Side-chain changes in a nanobody against a DUF1033 family protein

The surface covered by this nanobody was a largely helical face of a DUF1033 family protein from Planococcaceae, where acidic side chains lay among hydrophobic patches and a few arginines. All structures and effects on binding described here were computed, and none was confirmed by measurement.

Target sequence: MEWNWNKTSINLPYSYENLKTLLDTICKKENEFPQVDFCMWCDNLTMAWDEEDLDDQDQLAFGIARDIEAQWDLYWYEFYSHEQLRKMDLTKLEFPPDWFKEFAVELAEK

Starting nanobody sequence: QVQLQESGGGLVQPGGSLRLSCAASGFAVSDDDMSWVRQAPEKGLEWVSTIEGKTGRTYYKDSVKGRFTVSRDNAKNTLYLQMNSLKPEDAAQYYCARYQRLPPDPPYVKKILRGQGTQVTVSS

Backbone model:
Amino acid sequence: MEWNWNKTSINLPYSYENLKTLLDTICKKENEFPQVDFCMWCDNLTMAWDEEDLDDQDQLAFGIARDIEAQWDLYWYEFYSHEQLRKMDLTKLEFPPDWFKEFAVELAEK
Amino acid sequence: QVQLQESGGGLVQPGGSLRLSCAASGFAVSDDDMSWVRQAPEKGLEWVSTIEGKTGRTYYKDSVKGRFTVSRDNAKNTLYLQMNSLKPEDAAQYYCARYQRLPPDPPYVKKILRGQGTQVTVSS
């Protein structure tokens, strides 16, 4: 199956550390990026790491990134058709409060 | 016609076990990555587990790792979730989901198919 990479304003390399940084940032009031751009970066991470041998830390990061992009897709399909989503300004969509905080806690596991 | 049908939910005591099934039609469960997701009333959708289509490699949300096992039977075209040591926080509507990472016309939106779900209730 062939993929087109998602466009996103976030150009950070895919890593556990950068996922953690972005996730900590999105939870804060001073966050500068649209949530959709972060979700697209997470989806790109899962594509870049597809079929890679990952250590335990990167496996956790992969699972959380997949969960984030999966939740973004599933949530909006409860409210909008595929056709509507294709036409929308996705930069205006925001998850309910505190969704990203739970992901941040899970990723910070010791 | 592509369809997913979850079953096997029910009421169980803490520490108990359940096995969820997801019968697929219209595609092979090994064609794409397949996931279990869940939704509790006071929380949003939560990814639980994935089995990769090509490799069969499995991934788990950390809170269920060691307690839950995702598997599939390609001959029966069915995905399973074995849930052991169930906790009250596992109570939710459980869905199986097919992820289609097709390159549609821009802008791209991933297509996700899921069924109606099956309810898991854990009562003390």
């Amino acid at each position: 199956m062939e993929w087109n990479w998602n466009k996103t304003s976030i150009n950070l390399p895919y890593s556990y550390e950068n996922l953690k940084t972005l996730l900590d940032t999105i939870c804060k009031k001073e966050n500068e990026f649209p949530q959709v751009d972060f979700c697209m970066w997470c989806d790109n991470l899962t594509m870049a790491w597809d079929e890679e041998d990952l250590d335990d830390q990167d496996q956790l990061a992969f699972g959380i990134a997949r969960d984030i992009e999966a939740q973004w897709d599933l949530y909006w399909y409860e409210f909008y058709s595929h056709e509507q989503l294709r036409k929308m300004d996705l930069t205006k969509l925001e998850f309910p409060p505190d969704w990203f905080k739970e992901f941040a806690v899970e990723l910070a596991e010791k | 016609q592509v369809q997913l049908q979850e079953s096997g939910g029910g009421l169980v005591q803490p520490g108990g076990s359940l096995r969820l099934s997801c019968a697929a039609s219209g595609f092979a469960v090994s064609d794409d990555d397949m996931s279990w997701v869940r939704q509790a009333p006071e929380k949003g959708l939560e990814w639980v587990s994935t089995i990769e289509g090509k490799t069969g490699r499995t991934y788990y949300k950390d809170s269920v790792k060691g307690r839950f096992t995702v598997s599939r039977d390609n001959a029966k075209n069915t995905l399973y979730l074995q849930m052991n040591s169930l906790k009250p926080e596992d109570a939710a509507q459980y869905y199986c989901a097919r992820y289609q990472r097709l390159p549609p016309d821009p802008p791209y939106v991933k297509k996700i198919l899921r069924g109606q779900g099956t309810q898991v209730t854990v009562s003390s």

Residues were numbered sequentially along each chain, without an antibody numbering scheme. The binder met the target through its framework and its binding loops, CDR1, CDR2 and CDR3. Each mutant was made from and compared with the template, the best design up to that point.

Changing threonine 50 to isoleucine in the binder's CDR2 was predicted to be beneficial. Threonine had only grazed target Arg66, whereas isoleucine packed against it. Arginine has a hydrocarbon stalk beneath its charged tip, which probably suited the larger, nonpolar side chain. This mutant became the template.

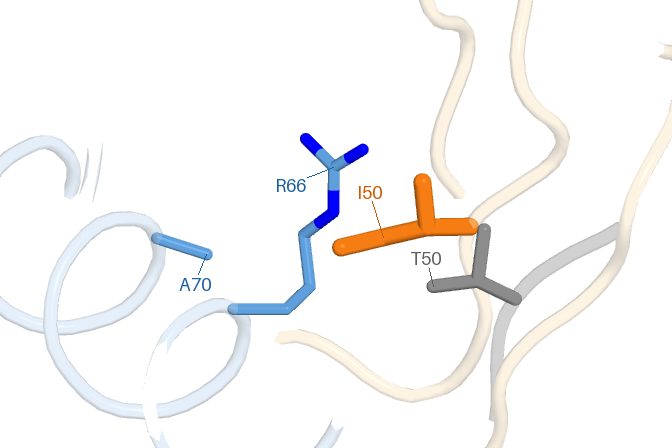
Threonine 50 (gray) to isoleucine (orange), with target Arg66 and Ala70 in blue. Only one of the repeated predictions is pictured each time, with dashes for its possible hydrogen bonds; the description keeps to bonds found in a majority of the models.

In CDR3, leucine 102 to valine together with proline 107 to methionine was predicted to be neutral. Binder residue 102 remained at the fringe, near target His82. Met107 gained packing against target Leu90, but binder Ile50 and Ile112 lost theirs against target Arg66 and Leu74, respectively. Gains and losses may have cancelled, and the template was kept.

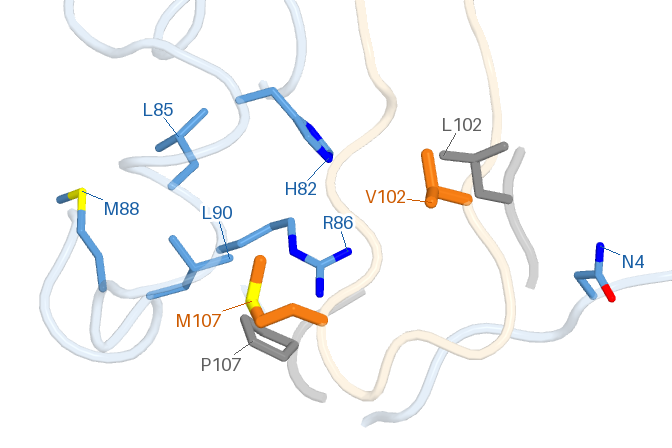
Leucine 102 to valine and proline 107 to methionine, with target His82, Arg86 and Leu90.

Tyrosine 99 to tryptophan and proline 104 to aspartate, both in CDR3, together increased predicted affinity. Where tyrosine had rested on target Leu74, the broader tryptophan ring covered Ala70, Asp73 and Leu74 along one helix. Binder Asp104 also formed a backbone hydrogen bond with target Arg86, whereas proline had merely brushed Asn4. Either change could have contributed, and both were carried forward.

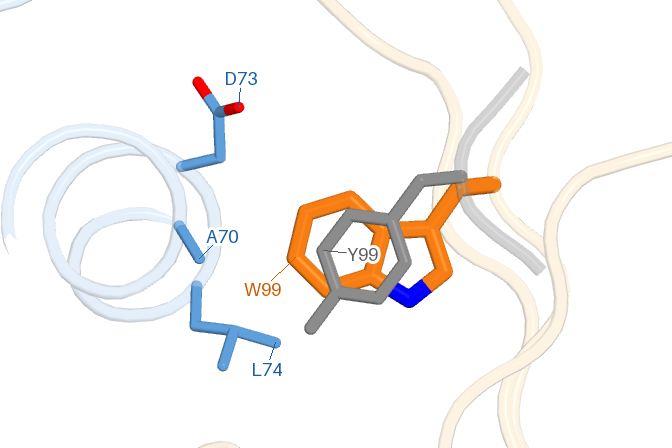
Tyrosine 99 to tryptophan, with target Ala70, Asp73 and Leu74.

The CDR3 mutant combining aspartate 105 to serine with isoleucine 112 to lysine was far inferior by the score and was discarded. Aspartate had formed a hydrogen bond with target His82 and a salt bridge with Arg86, while isoleucine had lain against target Asp73, Leu74 and Tyr77. The mutant could not be placed reliably, so its contacts were unknown. Removing an ion pair and putting a charge on a partly nonpolar patch were both plausible causes.

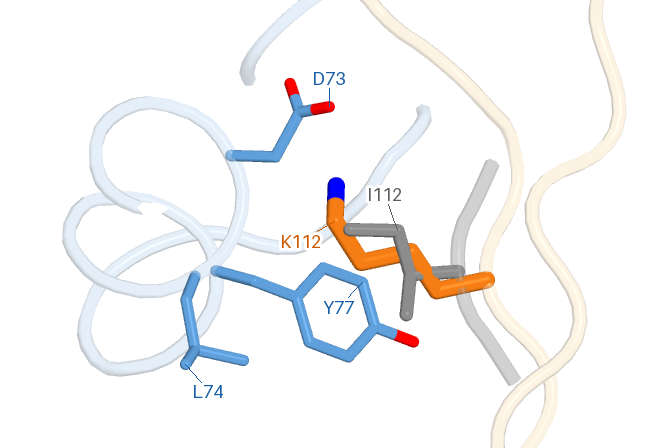
Isoleucine 112 to lysine, with target Asp73, Leu74 and Tyr77.

Predicted affinity was about the same after changing arginine 101 to tyrosine in CDR3. A salt bridge to target Asp43 gave way to a glancing contact, suggesting that this ion pair contributed little net stability. The template retained arginine.

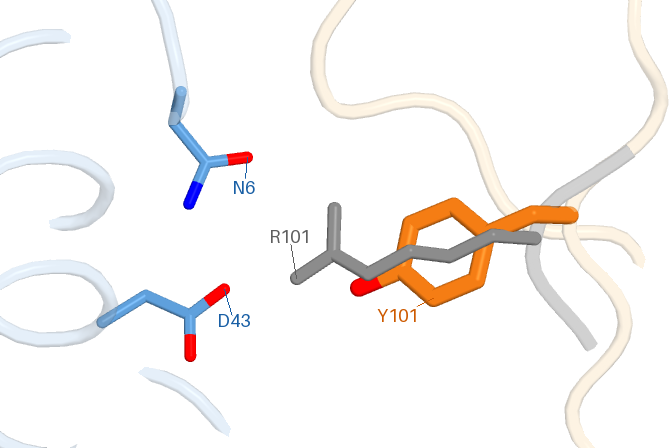
Arginine 101 to tyrosine, with target Asn6 and Asp43.

Lysine 110 to glycine, in the same loop, was predicted to be neutral. Lysine had formed salt bridges with target Asp43, Glu69 and Asp73, and glycine lost them all, only skimming His82. The contacts did not explain this tolerance, although the cost of stripping water from charged groups can offset their attraction. Lysine stayed in the template.

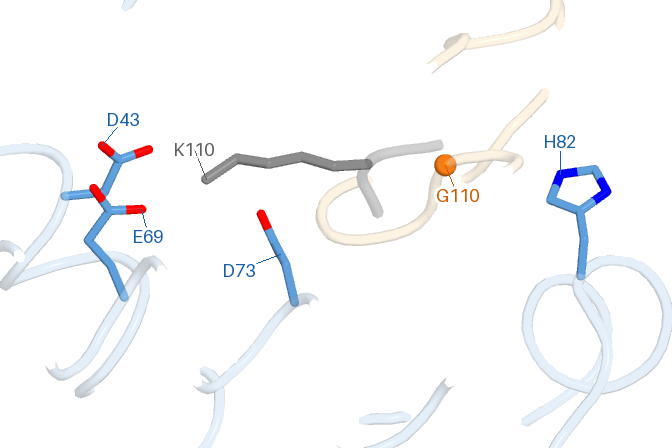
Lysine 110 to glycine, with target Asp43, Glu69, Asp73 and His82.

In CDR2, tyrosine 59 to valine left predicted binding essentially unchanged and was not adopted. Tyrosine had hydrogen-bonded to target Asp50 and leaned on Phe62 and Arg66, two residues that valine scarcely reached. Binder Ile50 regained packing against target Arg66, which may have compensated.

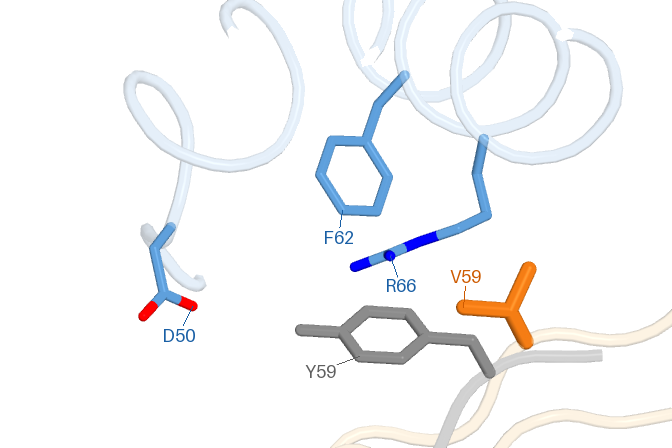
Tyrosine 59 to valine, with target Asp50, Phe62 and Arg66.

Pairing tyrosine 59 to phenylalanine with lysine 111 to threonine in CDR3 was predicted to diminish binding. Phenylalanine preserved the packing against target Phe62 and Arg66 but lacked the hydroxyl to bond with Asp50. Threonine replaced lysine's packing against target His82 with a hydrogen bond, and binder Asp104 and Pro106 lost contacts with target Arg86. Since valine had given up the same Asp50 bond without penalty, that loss alone seemed an insufficient explanation. Neither change was kept.

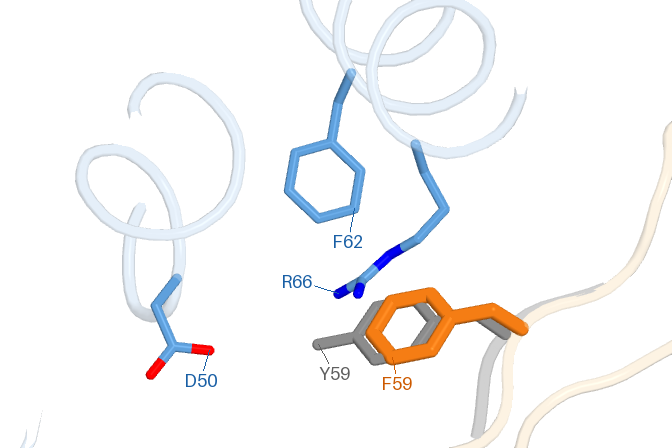
Tyrosine 59 to phenylalanine, with target Asp50, Phe62 and Arg66.

Tyrosine 108 to methionine in CDR3 was predicted to boost binding. The ring had touched target Val36, Met40 and Leu90, while methionine lay against Val36, Cys39, Met40 and Trp72. A flexible, nonpolar chain apparently fitted this hydrophobic pocket better, even though some polar contacts disappeared elsewhere. Met108 entered the template.

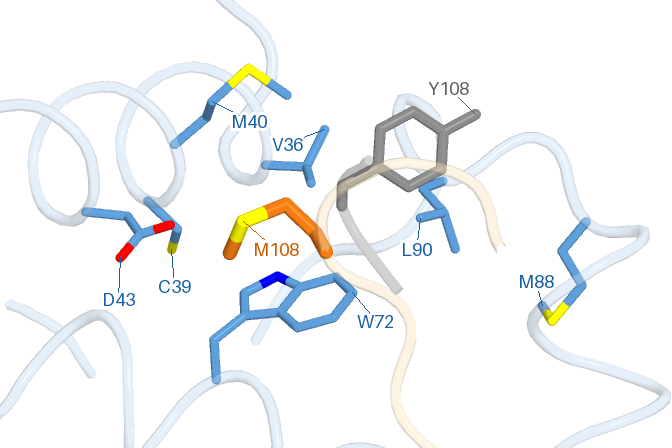
Tyrosine 108 to methionine, with target Val36, Cys39, Met40, Trp72 and Leu90.

With tyrosine 59 changed to asparagine, predicted affinity decreased, and the template stood. The short amide gave up tyrosine's packing against target Arg66. Valine had been tolerated with similarly sparse contacts, albeit in an earlier template, so lost packing did not fully account for the result.

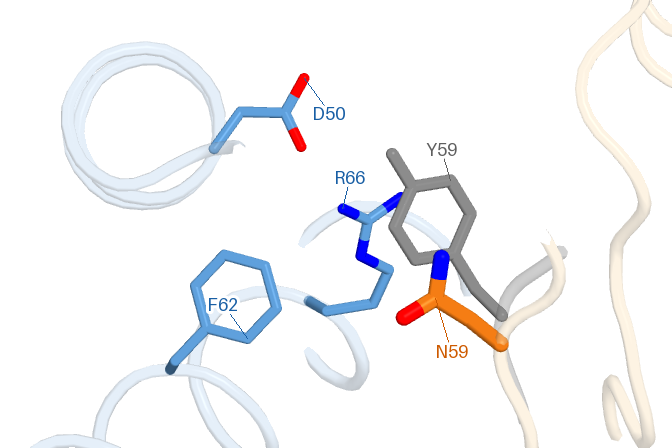
Tyrosine 59 to asparagine, with target Asp50, Phe62 and Arg66.

Tryptophan 99 to histidine combined with methionine 108 to proline was predicted to be strongly deleterious. Histidine made no stable contact where tryptophan had spanned target Ala70, Asp73 and Leu74. Proline touched target Met40 and Leu90 but left Val36, Cys39 and Trp72, and the binder shifted on the target. The loss of nonpolar packing at both CDR3 sites was a likely cause, though their shares could not be separated. The mutant was set aside.

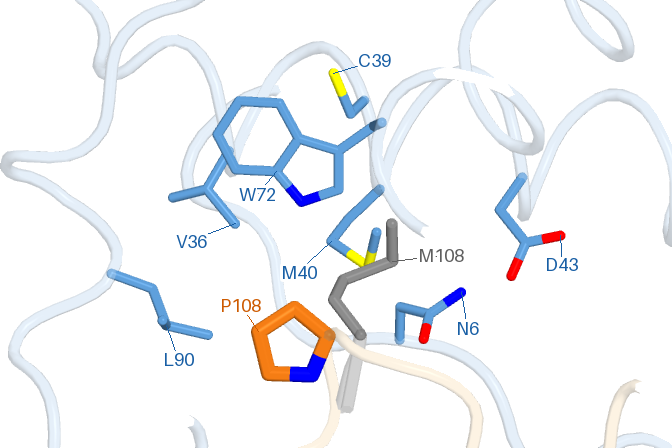
Methionine 108 to proline, with target Val36, Cys39, Met40, Trp72 and Leu90.

The mutant changing tyrosine 59 to glutamate was superior by the score. Glutamate maintained the packing against target Arg66 and added a salt bridge to it, while binder Ile50 again settled against that arginine. None of the other residues tried here offered a negative charge, making charge pairing a reasonable explanation. Glu59 was carried forward.

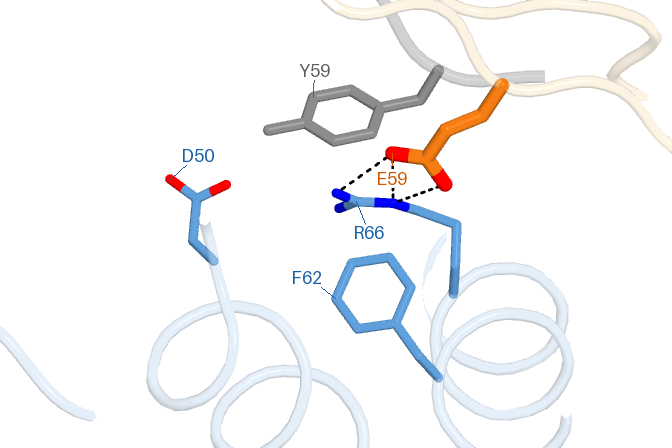
Tyrosine 59 to glutamate, with target Asp50, Phe62 and Arg66.

Changing methionine 108 to tyrosine along with lysine 110 to arginine lowered predicted affinity. Tyrosine contacted target Val36 and Met40 but lost methionine's packing against Cys39, Asp43 and Trp72 and its backbone hydrogen bond with Asn6. Arginine kept the salt bridges to target Glu69 and Asp73, but not the backbone hydrogen bonds with Asp73 and Tyr77. The outcome agreed with the earlier preference for methionine, although arginine may also have contributed. Both changes were dropped.

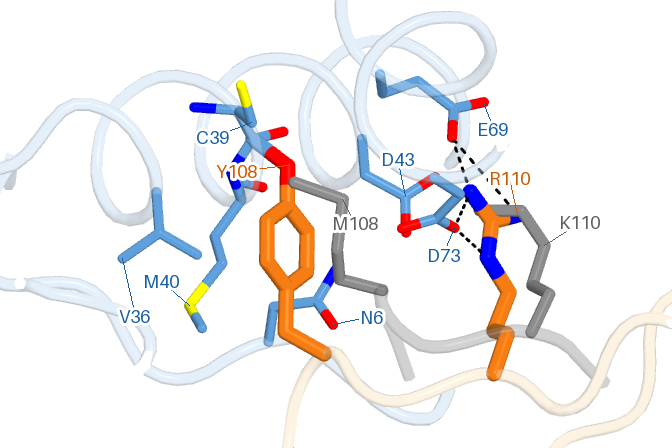
Methionine 108 to tyrosine and lysine 110 to arginine, with target Asn6, Cys39, Met40, Glu69 and Asp73.

Glutamate 59 to histidine was predicted to be deleterious. Histidine still lay against target Arg66, but the salt bridge vanished, as did the contacts of binder Ile50 and Glu52 with that arginine. This supported the inferred value of a negative charge here, and glutamate was retained.

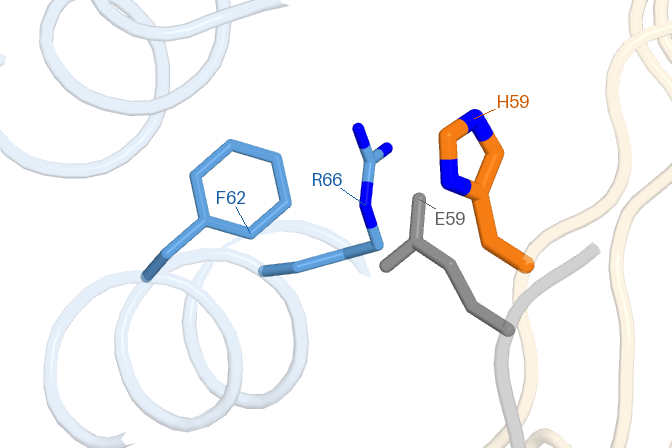
Glutamate 59 to histidine, with target Phe62 and Arg66.

Proline 107 to valine in CDR3 gave a mutant inferior by the score. Proline had nestled against the target loop of Asn4, Trp5 and Asn6, whereas valine met His82, Leu85 and Arg86. Binder Met108 also lost its backbone hydrogen bond with target Asn6. These contacts may have mattered specifically in this template, since methionine at 107 had been tolerated in an earlier double mutant. Proline remained.

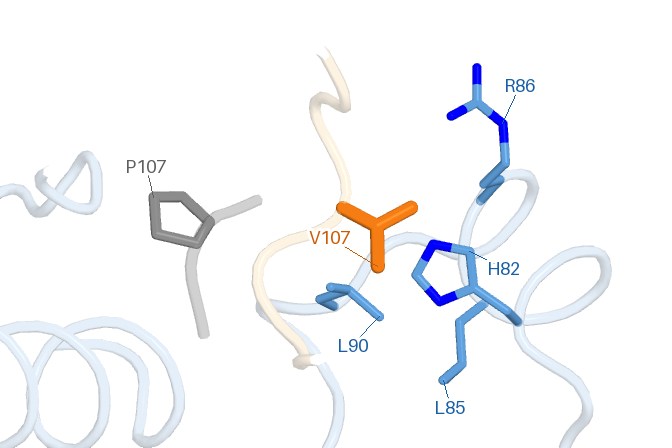
Proline 107 to valine, with the old binder overlaid on the new pose beside target His82, Leu85, Arg86 and Leu90.

At the neighboring position, proline 106 to arginine was predicted to diminish binding and was not retained. Proline had rested against target Arg86, while arginine hydrogen-bonded to the backbone of Leu85, Arg86 and Met88. Binder Pro107 meanwhile lost its packing against target Asn4 and Trp5. The new bonds perhaps failed to repay the loss of a rigid residue that shaped the loop.

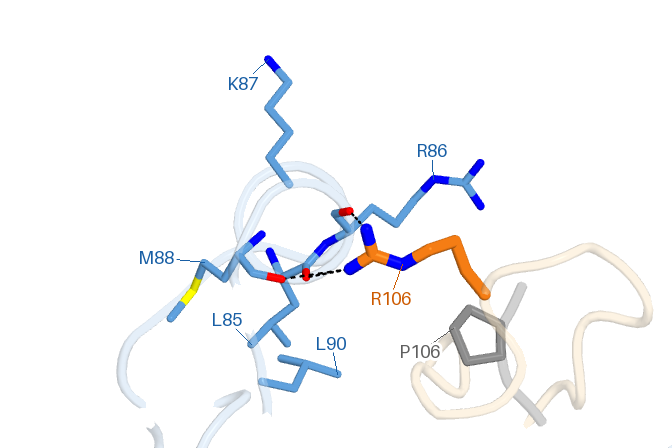
Proline 106 to arginine, with target Leu85, Arg86 and Met88.

The best design overall combined threonine 50 to isoleucine, tyrosine 59 to glutamate, tyrosine 99 to tryptophan, proline 104 to aspartate and tyrosine 108 to methionine. It was far superior to the start by the score, and its interface was modelled with confidence.

Final nanobody sequence: QVQLQESGGGLVQPGGSLRLSCAASGFAVSDDDMSWVRQAPEKGLEWVSIIEGKTGRTEYKDSVKGRFTVSRDNAKNTLYLQMNSLKPEDAAQYYCARWQRLPDDPPMVKKILRGQGTQVTVSS

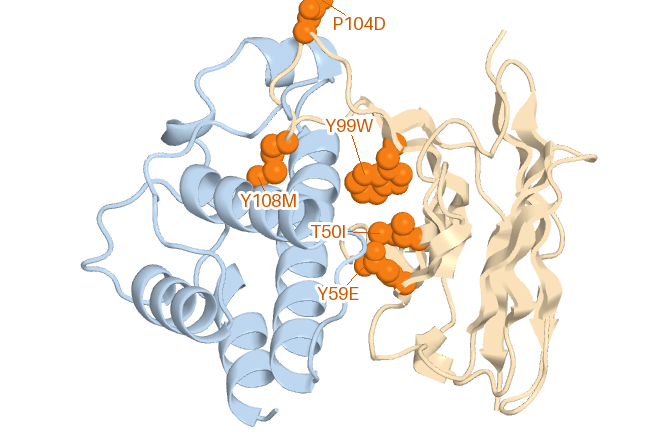
The whole final complex, with the target pale blue, the binder pale orange and side chains that differ from the start as orange spheres.

Against this target, the predictions favored close nonpolar packing supported by well-placed charges. Binder Trp99 and Ile112, with framework Val37, Leu45 and Trp47, covered the target helix running from Asp67 to Glu78, and flexible binder Met108 fitted beside target Cys39, Met40 and Trp72. Target Arg66 was best matched by a nonpolar side chain at binder position 50 and an acidic one at 59. Binder Asp105 paired with target Arg86, and prolines were preferred at binder positions 106 and 107.

The predictions most strongly disfavored shrinking binder residues 99 and 108 together, or removing the acid at 105 while placing a charge at 112. By contrast, the salt bridges of binder Arg101 or Lys110 could be given up with little predicted effect, so a residue's array of polar contacts was an unreliable guide to its importance.